# Nanobody mutations against an HPt domain-containing protein

The target is an HPt domain-containing protein from unclassified Candidatus Dadabacteria.

Target sequence: MPEKRYTKEVVYVDPDFMDLIPFFLESRHNDILNIRECIKRVDLKEAQRLGHGMKGAGGGYGFQEISRIGKGIEEAAKAGNTALIEEALGMLDEYLSVVEVVPGKSEMLD

Starting nanobody (numbered sequentially, not by an antibody scheme): QVQLVESGGGLVQAGGSLRLSCAASRRTDGVSYMAWFRQAPGKEREFVAKIWWGGSLTTYGDSVKGRFTISRDKGKNTVYLQMDSLKPEDTAVYYCAARRTVGLSTSPERYDYWGQGTQVTVSS

Here is the predicted structure of the unmutated complex.
């Protein structure tokens, strides 16, 4: 198999927000499906909107790579470049498959 | 220091049902997901289902979706797998597992604690 683009990605989040993270990650997976549907029906304005939202949500939760990918989707959709959108969706899928989220700010050892 | 013990395995005819239980014998603080995996002879360990320990968010493997239901009783530190419409290809050793990190991966290597397994055999 070809070597994956992402091999190990760890994100630290505030322990108080950990209960939100499973739903946040599932929402990003759903974004992949929704944006692919947008491409199929050539609704690039909606793809742009979803990319913009992903950029903001990624930044807000501290997932810089998700924010970067969302920005890339937004820009590709604005430019009408569906090949770049598909590439970004592939990157997002790979990232989500390997990202592991750990509570941060904890100074406690076991 | 989570210790996991599976029970409820056995022999059942195709089309039948079986319910597996997995009791955690110690505290589950820090556990993010509880999950079921299975392994048939000569095959790789396969993801079956997982449940977010903080709530009810569930994920299923494609081969069992619609037939199996994972659930939990947090008060009893127990996770269940209700298996309906069983097929001979469901025959395997079923393992309970737990992990500490949060992620979408269903890879066994992400799971920190494992039970000893319980045999499920589905006859034609």
């Amino acid at each position: 198999m070809p070597e994956k683009r992402y091999t190990k990605e760890v994100v630290y989040v505030d322990p108080d927000f950990m209960d939100l993270i499973p739903f946040f990650l599932e929402s990003r997976h759903n974004d992949i499906l929704n944006i692919r549907e947008c491409i199929k029906r050539v609704d690039l304005k909606e793809a742009q909107r979803l990319g913009h939202g992903m950029k903001g949500a990624g930044g807000g939760y501290g997932f810089q790579e998700i924010s970067r990918i969302g920005k890339g989707i937004e820009e590709a959709a604005k430019a009408g470049n569906t090949a770049l959108i598909e590439e970004a969706l592939g990157m997002l899928d790979e990232y989500l498959s390997v990202v592991e989220v750990v509570p941060g700010k904890s100074e406690m050892l076991d | 220091q989570v210790q996991l013990v599976e029970s409820g395995g056995g022999l059942v005819q195709a089309g039948g049902s079986l319910r597996l239980s997995c009791a955690a014998s110690r505290r589950t603080d820090g556990v993010s997901y509880m999950a079921w995996f299975r392994q048939a002879p000569g095959k790789e360990r396969e993801f079956v289902a997982k449940i977010w320990w903080g709530g009810s968010l569930t994920t299923y493997g494609d081969s069992v979706k619609g037939r199996f239901t994972i659930s939990r009783d947090k008060g009893k530190n127990t996770v269940y797998l209700q298996m309906d419409s069983l097929k001979p290809e469901d025959t395997a050793v079923y393992y309970c597992a737990a992990r500490r990190t949060v992620g979408l991966s269903t890879s066994p290597e992400r799971y920190d604690y494992w039970g000893q397994g319980t045999q499920v055999t589905v006859s034609s």

Every structure and outcome here is computed, and nothing rests on a binding measurement.

## 1. Leu57Tyr + Arg110Ile

Q: The binder's Leu57, in CDR2, rests on target Pro22 and Phe23, while Arg110, in CDR3, forms a salt bridge with target Glu100. How does Leu57Tyr + Arg110Ile compare with the start?

A: It comes out far behind in the prediction, with no reliable binding position. Added bulk at 57 or the shorter, uncharged side chain at 110 could be responsible.

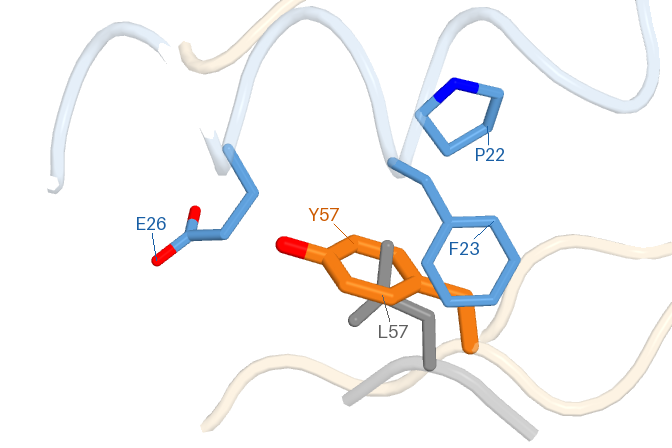
Leu57Tyr near target Pro22, Phe23 and Glu26, with the old side chain gray, the new one orange and target residues blue. The close-ups each come from a single predicted structure, whose polar contacts are dashed; the discussion ignores those that don't recur across predictions.

## 2. Ser105Gln

Q: Ser105, in the binder's CDR3, only grazes target Ser97 and Glu100. What does Ser105Gln do?

A: This candidate comes out ahead in the prediction and becomes the current lead. Gln105 lies against target Ser97 and hydrogen-bonds to the backbone of Leu96, Ser97 and Val99. Its longer side chain probably brings an amide to backbone groups beyond serine's reach.

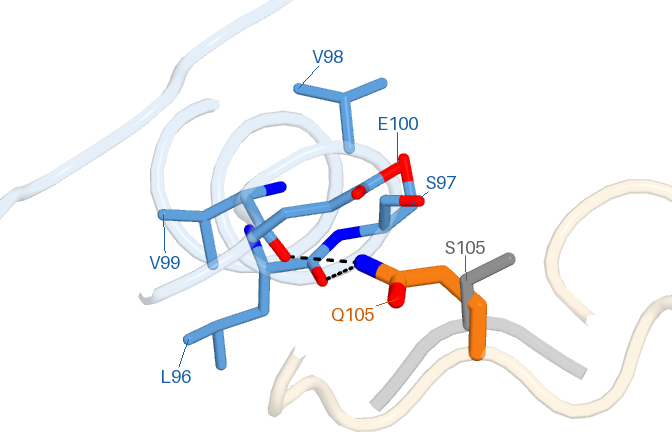
Ser105Gln beside target residues Leu96 through Glu100.

## 3. Arg110Tyr

Q: The binder's Arg110 both leans on target Glu100 and pairs with its charge. How does Arg110Tyr fare?

A: The prediction puts it ahead, so it joins Gln105 in the current lead. Tyr110 keeps the contact with Glu100 without the salt bridge. A broad, rigid ring may cover this spot better, while binder Arg99 still supplies a countercharge.

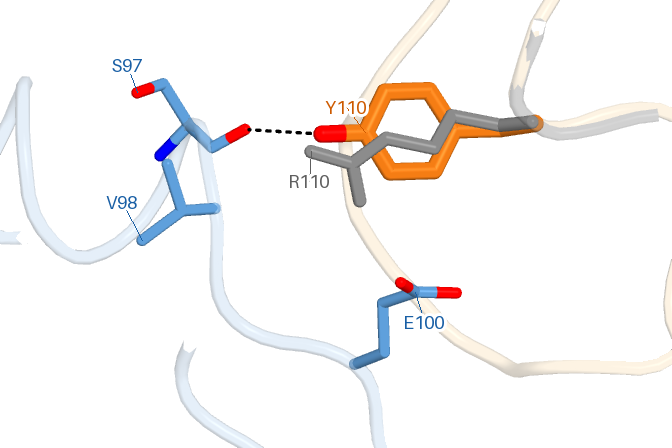
Arg110Tyr with target Ser97, Val98 and Glu100.

## 4. Leu104Tyr + Tyr110Asn

Q: In the binder's CDR3, Leu104 sits against the target's helical residues Leu25, Glu26 and Leu96, and Tyr110 covers Glu100. What follows from Leu104Tyr + Tyr110Asn?

A: The pair comes out far behind, and the modelled complex becomes uncertain. A ring may fit poorly at 104, or asparagine may cover too little at 110.

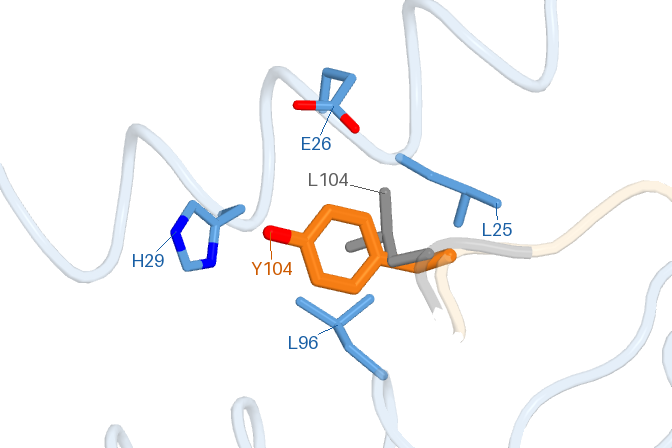
Leu104Tyr among target Leu25, Glu26, His29 and Leu96.

## 5. Trp52Phe

Q: The binder's Trp52, in CDR2, lies against target Asp19 and Pro22. Does Trp52Phe change anything?

A: It comes out about level in the prediction, and the current lead keeps Trp52. Phenylalanine touches the same residues, suggesting that a single ring suffices for this packing.

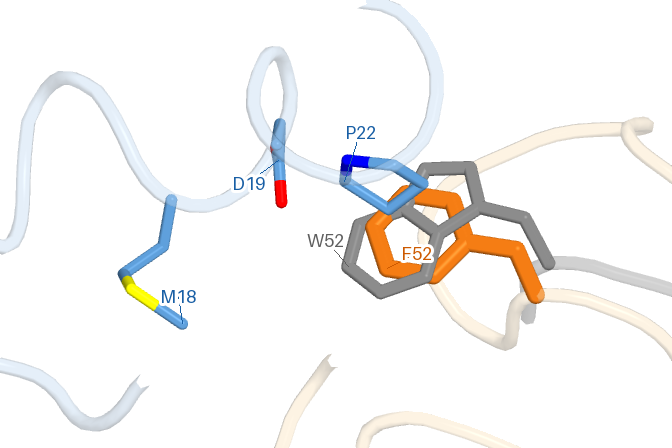
Trp52Phe next to target Met18, Asp19 and Pro22.

## 6. Val102Pro

Q: The binder's Val102, in CDR3, nestles against target Met18, Ile21 and Pro22 and makes a backbone-to-backbone hydrogen bond with the target's strand residue Val101. What about Val102Pro?

A: In the prediction it falls far behind, without a dependable docking arrangement. Proline lacks a backbone NH and restricts the loop's shape, either of which could disrupt pairing with the strand.

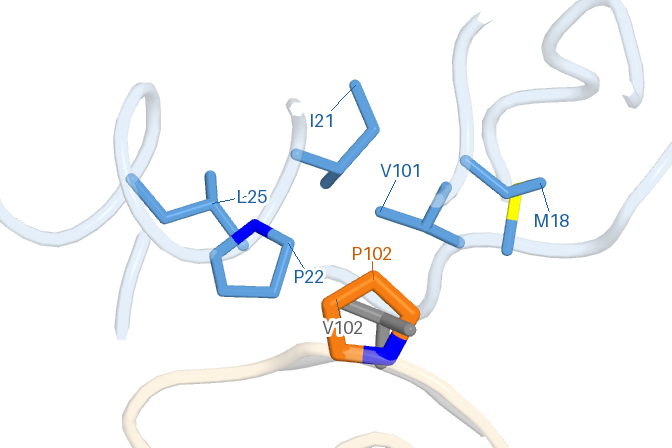
Val102Pro with target Met18, Ile21, Pro22, Leu25 and Val101.

## 7. Leu57Thr

Q: In the current lead, binder Leu57 touches target Pro22, Phe23 and Glu26. Where does Leu57Thr land?

A: Behind, in the prediction. Thr57 makes no consistent contact with the target, probably because it is too short and polar for this largely nonpolar patch.

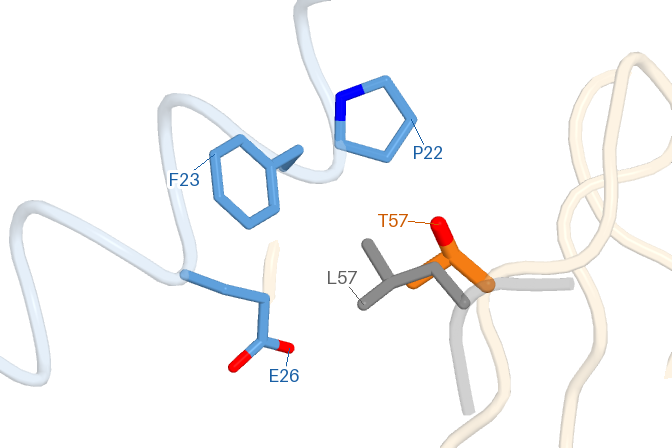
Leu57Thr facing target Pro22, Phe23 and Glu26.

## 8. Leu104Tyr + Gln105Trp

Q: Binder Leu104 meets target Leu25, Glu26 and Leu96, and Gln105 bonds to the backbone of target Ser97 and Val99. How does Leu104Tyr + Gln105Trp do?

A: It comes out far behind, with no clear predicted placement. Adjacent large rings may crowd the site, and tryptophan removes the bonding amide, but their effects cannot be separated.

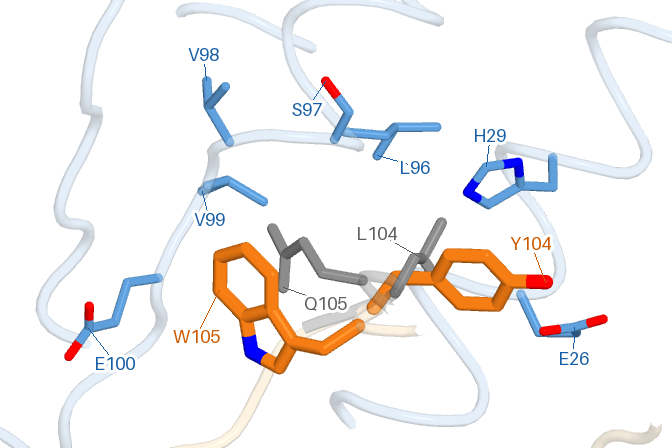
Leu104Tyr + Gln105Trp near target Glu26, His29 and Leu96 through Glu100.

## 9. Val102Ala + Leu104Thr

Q: Binder Val102 contacts target Met18, Ile21 and Pro22, while Leu104 contacts Leu25, Glu26 and Leu96. What happens with Val102Ala + Leu104Thr?

A: The prediction leaves this candidate far behind. Ala102 keeps the backbone bond to target Val101 but loses its side-chain packing. Thr104 touches Leu25 and hydrogen-bonds to the Leu96 backbone. These bonds apparently cannot make up for the lost nonpolar contact.

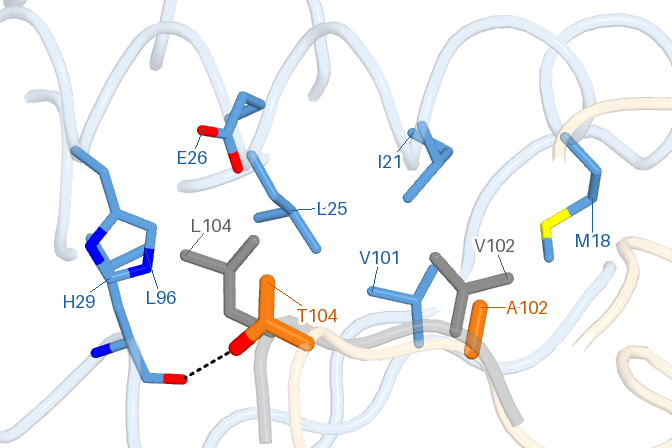
Val102Ala + Leu104Thr with target Met18, Ile21, Leu25, Glu26, His29, Leu96 and Val101.

## 10. Trp52Phe + Leu104Asn

Q: Binder Trp52 rests on target Asp19 and Pro22, and Leu104 on Leu25, Glu26 and Leu96. What is the result of Trp52Phe + Leu104Asn?

A: Together they come out far behind in the prediction. Phe52 retains its contacts, while Asn104 trades leucine's partners for contact and a hydrogen bond with target His29. Since Trp52Phe alone was neutral, the lost packing at 104 is the likelier cause.

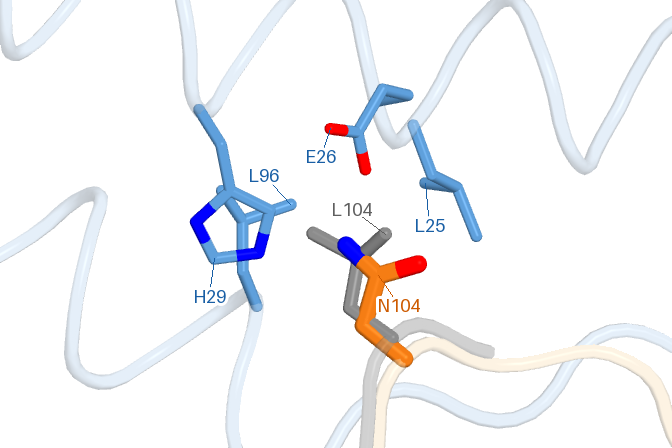
Leu104Asn beside target Leu25, Glu26, His29 and Leu96.

## 11. Gly103His + Leu104Phe

Q: The binder's Gly103, in CDR3, just brushes target Leu25 and Val99, and Leu104 lies against Leu25, Glu26 and Leu96. How does Gly103His + Leu104Phe compare?

A: It comes out far behind, and no convincing complex is predicted. The loop may need glycine's small size or flexibility, or the ring at 104 may fit badly.

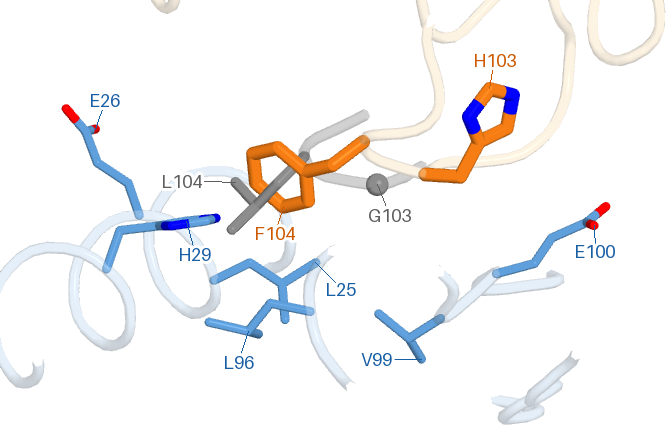
Gly103His + Leu104Phe near target Leu25, Glu26, His29, Leu96, Val99 and Glu100.

## 12. Leu57Ala

Q: Binder Leu57 reaches target Pro22, Phe23 and Glu26. What does Leu57Ala bring?

A: A candidate far behind in the prediction. Like threonine, alanine has no lasting contact with the target. Being nonpolar seems insufficient here without leucine's reach.

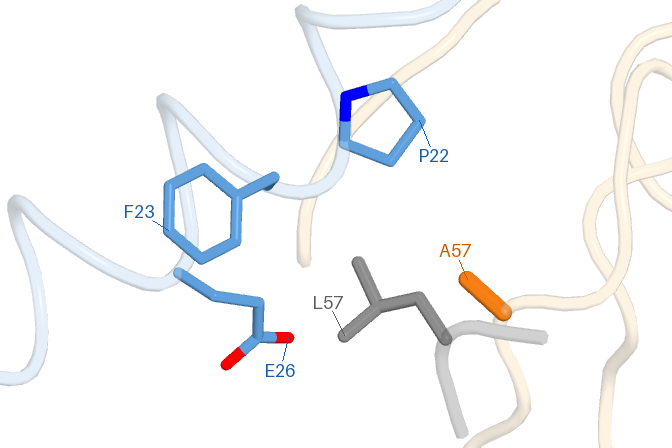
Leu57Ala opposite target Pro22, Phe23 and Glu26.

## 13. Thr59Asn + Gln105Ser

Q: The binder's Thr59, in CDR2, scarcely meets target Glu26, while Gln105 bonds to the backbone of Ser97 and Val99. How does Thr59Asn + Gln105Ser turn out?

A: The prediction places it far behind. Asn59 gains a hydrogen bond to Glu26, but Ser105 loses the backbone bonds, and binder Arg99 loses its salt bridge with target Glu100. Undoing Ser105Gln probably explains some of the drop, though Asn59 is untested alone.

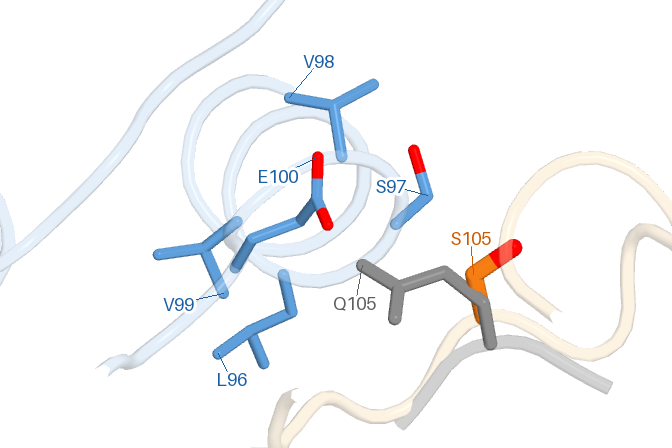
Gln105Ser alongside target Leu96 through Glu100.

## 14. Arg99Pro

Q: The binder's Arg99, in CDR3, forms a salt bridge with target Glu100. What comes of Arg99Pro?

A: This mutation comes out far behind, leaving the predicted binding position unresolved. Proline removes the charge and may also distort the base of the loop.

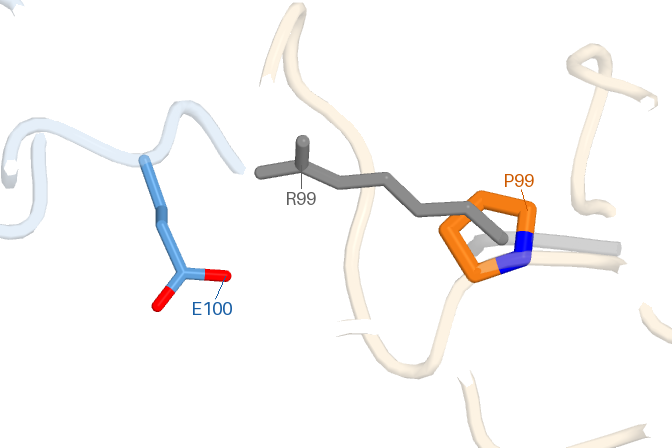
Arg99Pro laid onto the earlier design's pose, with target Glu100.

## 15. Thr101His

Q: The binder's Thr101, in CDR3, touches target Glu100 and hydrogen-bonds to it. How does Thr101His fare?

A: Far behind is where the prediction puts it. Histidine keeps both interactions and also touches the target's Val102, so the contacts do not explain the loss.

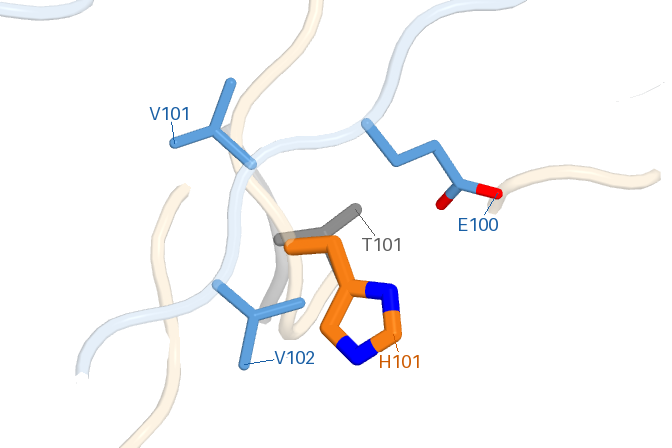
Thr101His by target Glu100, Val101 and Val102.

## 16. Tyr110Leu

Q: Binder Tyr110 lies against target Glu100. What is the effect of Tyr110Leu?

A: The candidate comes out far behind, with no settled position in the prediction. Tyrosine and arginine both offer reach and a flat group with a polar end, which leucine lacks and this spot may need.

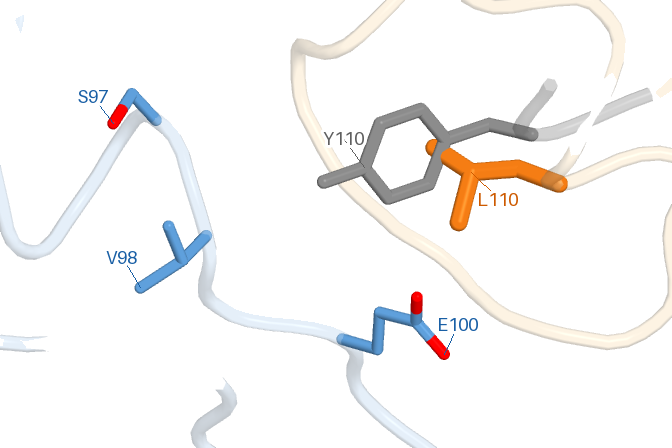
Tyr110Leu near target Ser97, Val98 and Glu100.

## 17. Leu104Gln

Q: Binder Leu104 packs against target Leu25, Glu26 and Leu96. Where does Leu104Gln end up?

A: It ends up far behind in the prediction, and its docking is unclear. A neutral amide may give up leucine's nonpolar packing without gaining a strong enough interaction in return.

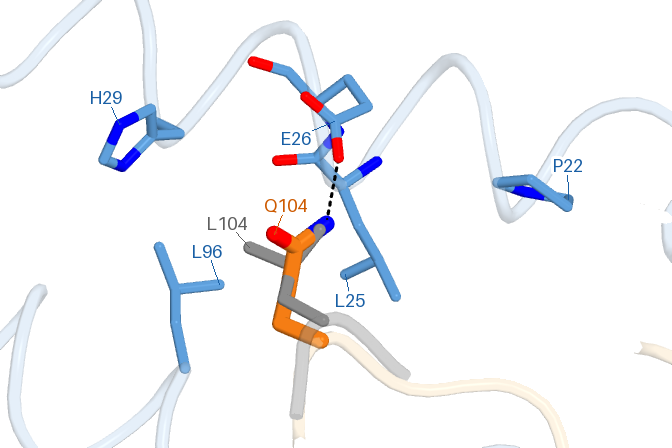
Leu104Gln among target Pro22, Leu25, Glu26, His29 and Leu96.

## 18. Trp52Tyr + Leu104Arg

Q: Binder Trp52 contacts target Asp19 and Pro22, and Leu104 contacts Leu25, Glu26 and Leu96. What does Trp52Tyr + Leu104Arg do?

A: It comes out ahead in the prediction and becomes the current lead. Tyr52 keeps the packing and adds hydrogen bonds to target Asp19 and the Met18 backbone. Arg104 lies along Leu25, Glu26 and His29, forming a salt bridge with Glu26 and a hydrogen bond to His29. Both seem to add polar bonds while preserving packing, and neither can take sole credit.

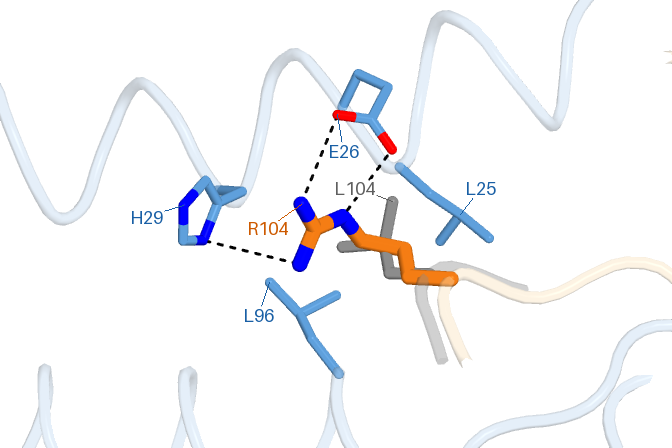
Leu104Arg with target Leu25, Glu26, His29 and Leu96.

## 19. Arg104Gly

Q: Binder Arg104 touches target Leu25 and bonds to Glu26 and His29. How does Arg104Gly compare with the current lead?

A: It comes out far behind, with no trustworthy predicted complex. Glycine removes all those side-chain interactions and probably loosens the loop.

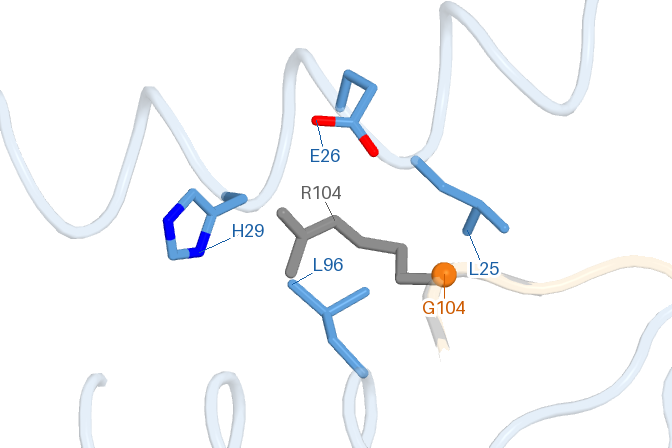
Arg104Gly laid onto the earlier design's pose, with target Leu25, Glu26, His29 and Leu96.

## The final design

Candidate 18 is the best overall, carrying Trp52Tyr + Leu104Arg + Ser105Gln + Arg110Tyr. It comes out far ahead of the start in the prediction, with a confidently modelled interface.

Final sequence: QVQLVESGGGLVQAGGSLRLSCAASRRTDGVSYMAWFRQAPGKEREFVAKIYWGGSLTTYGDSVKGRFTISRDKGKNTVYLQMDSLKPEDTAVYYCAARRTVGRQTSPEYYDYWGQGTQVTVSS

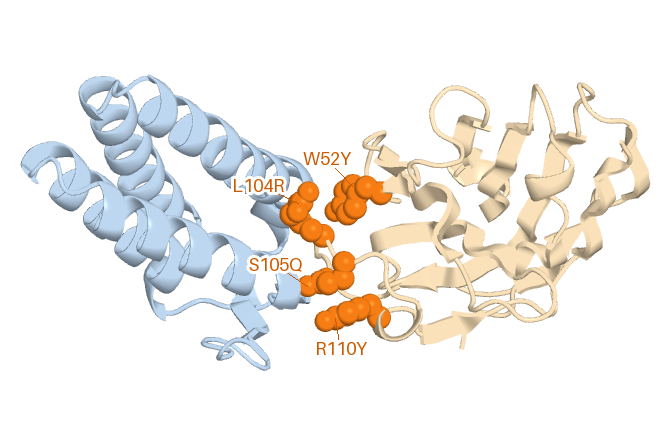
The final complex, with the target pale blue, the binder pale orange and side chains that differ from the start as orange spheres.

## What this target wants from a binder

Along the target helix spanning Met18 to His29, the predictions favor close packing supplemented by polar bonds. Binder position 52 suits an aromatic ring over Asp19 and Pro22, and 57 needs leucine's reach toward Pro22 and Phe23. Valine at 102 fits against Met18, Ile21 and Pro22 while pairing with the target's Val101 backbone. Position 104 accepts leucine, but the best combination has arginine there, engaging Glu26 and His29, together with Tyr52.

Around target Ser97 to Glu100, the predictions favor binder Gln105 for bonding to the backbone, with Arg99, Thr101 and Tyr110 gathered around Glu100.

They disfavor proline at binder positions 99 and 102, short side chains at 57, histidine at 101, leucine at 110, and glycine or neutral amides at 104. Aromatic rings at 104 also fare poorly, though they appear only alongside other mutations. Across these candidates, a new hydrogen bond seems most useful when the packing around it survives.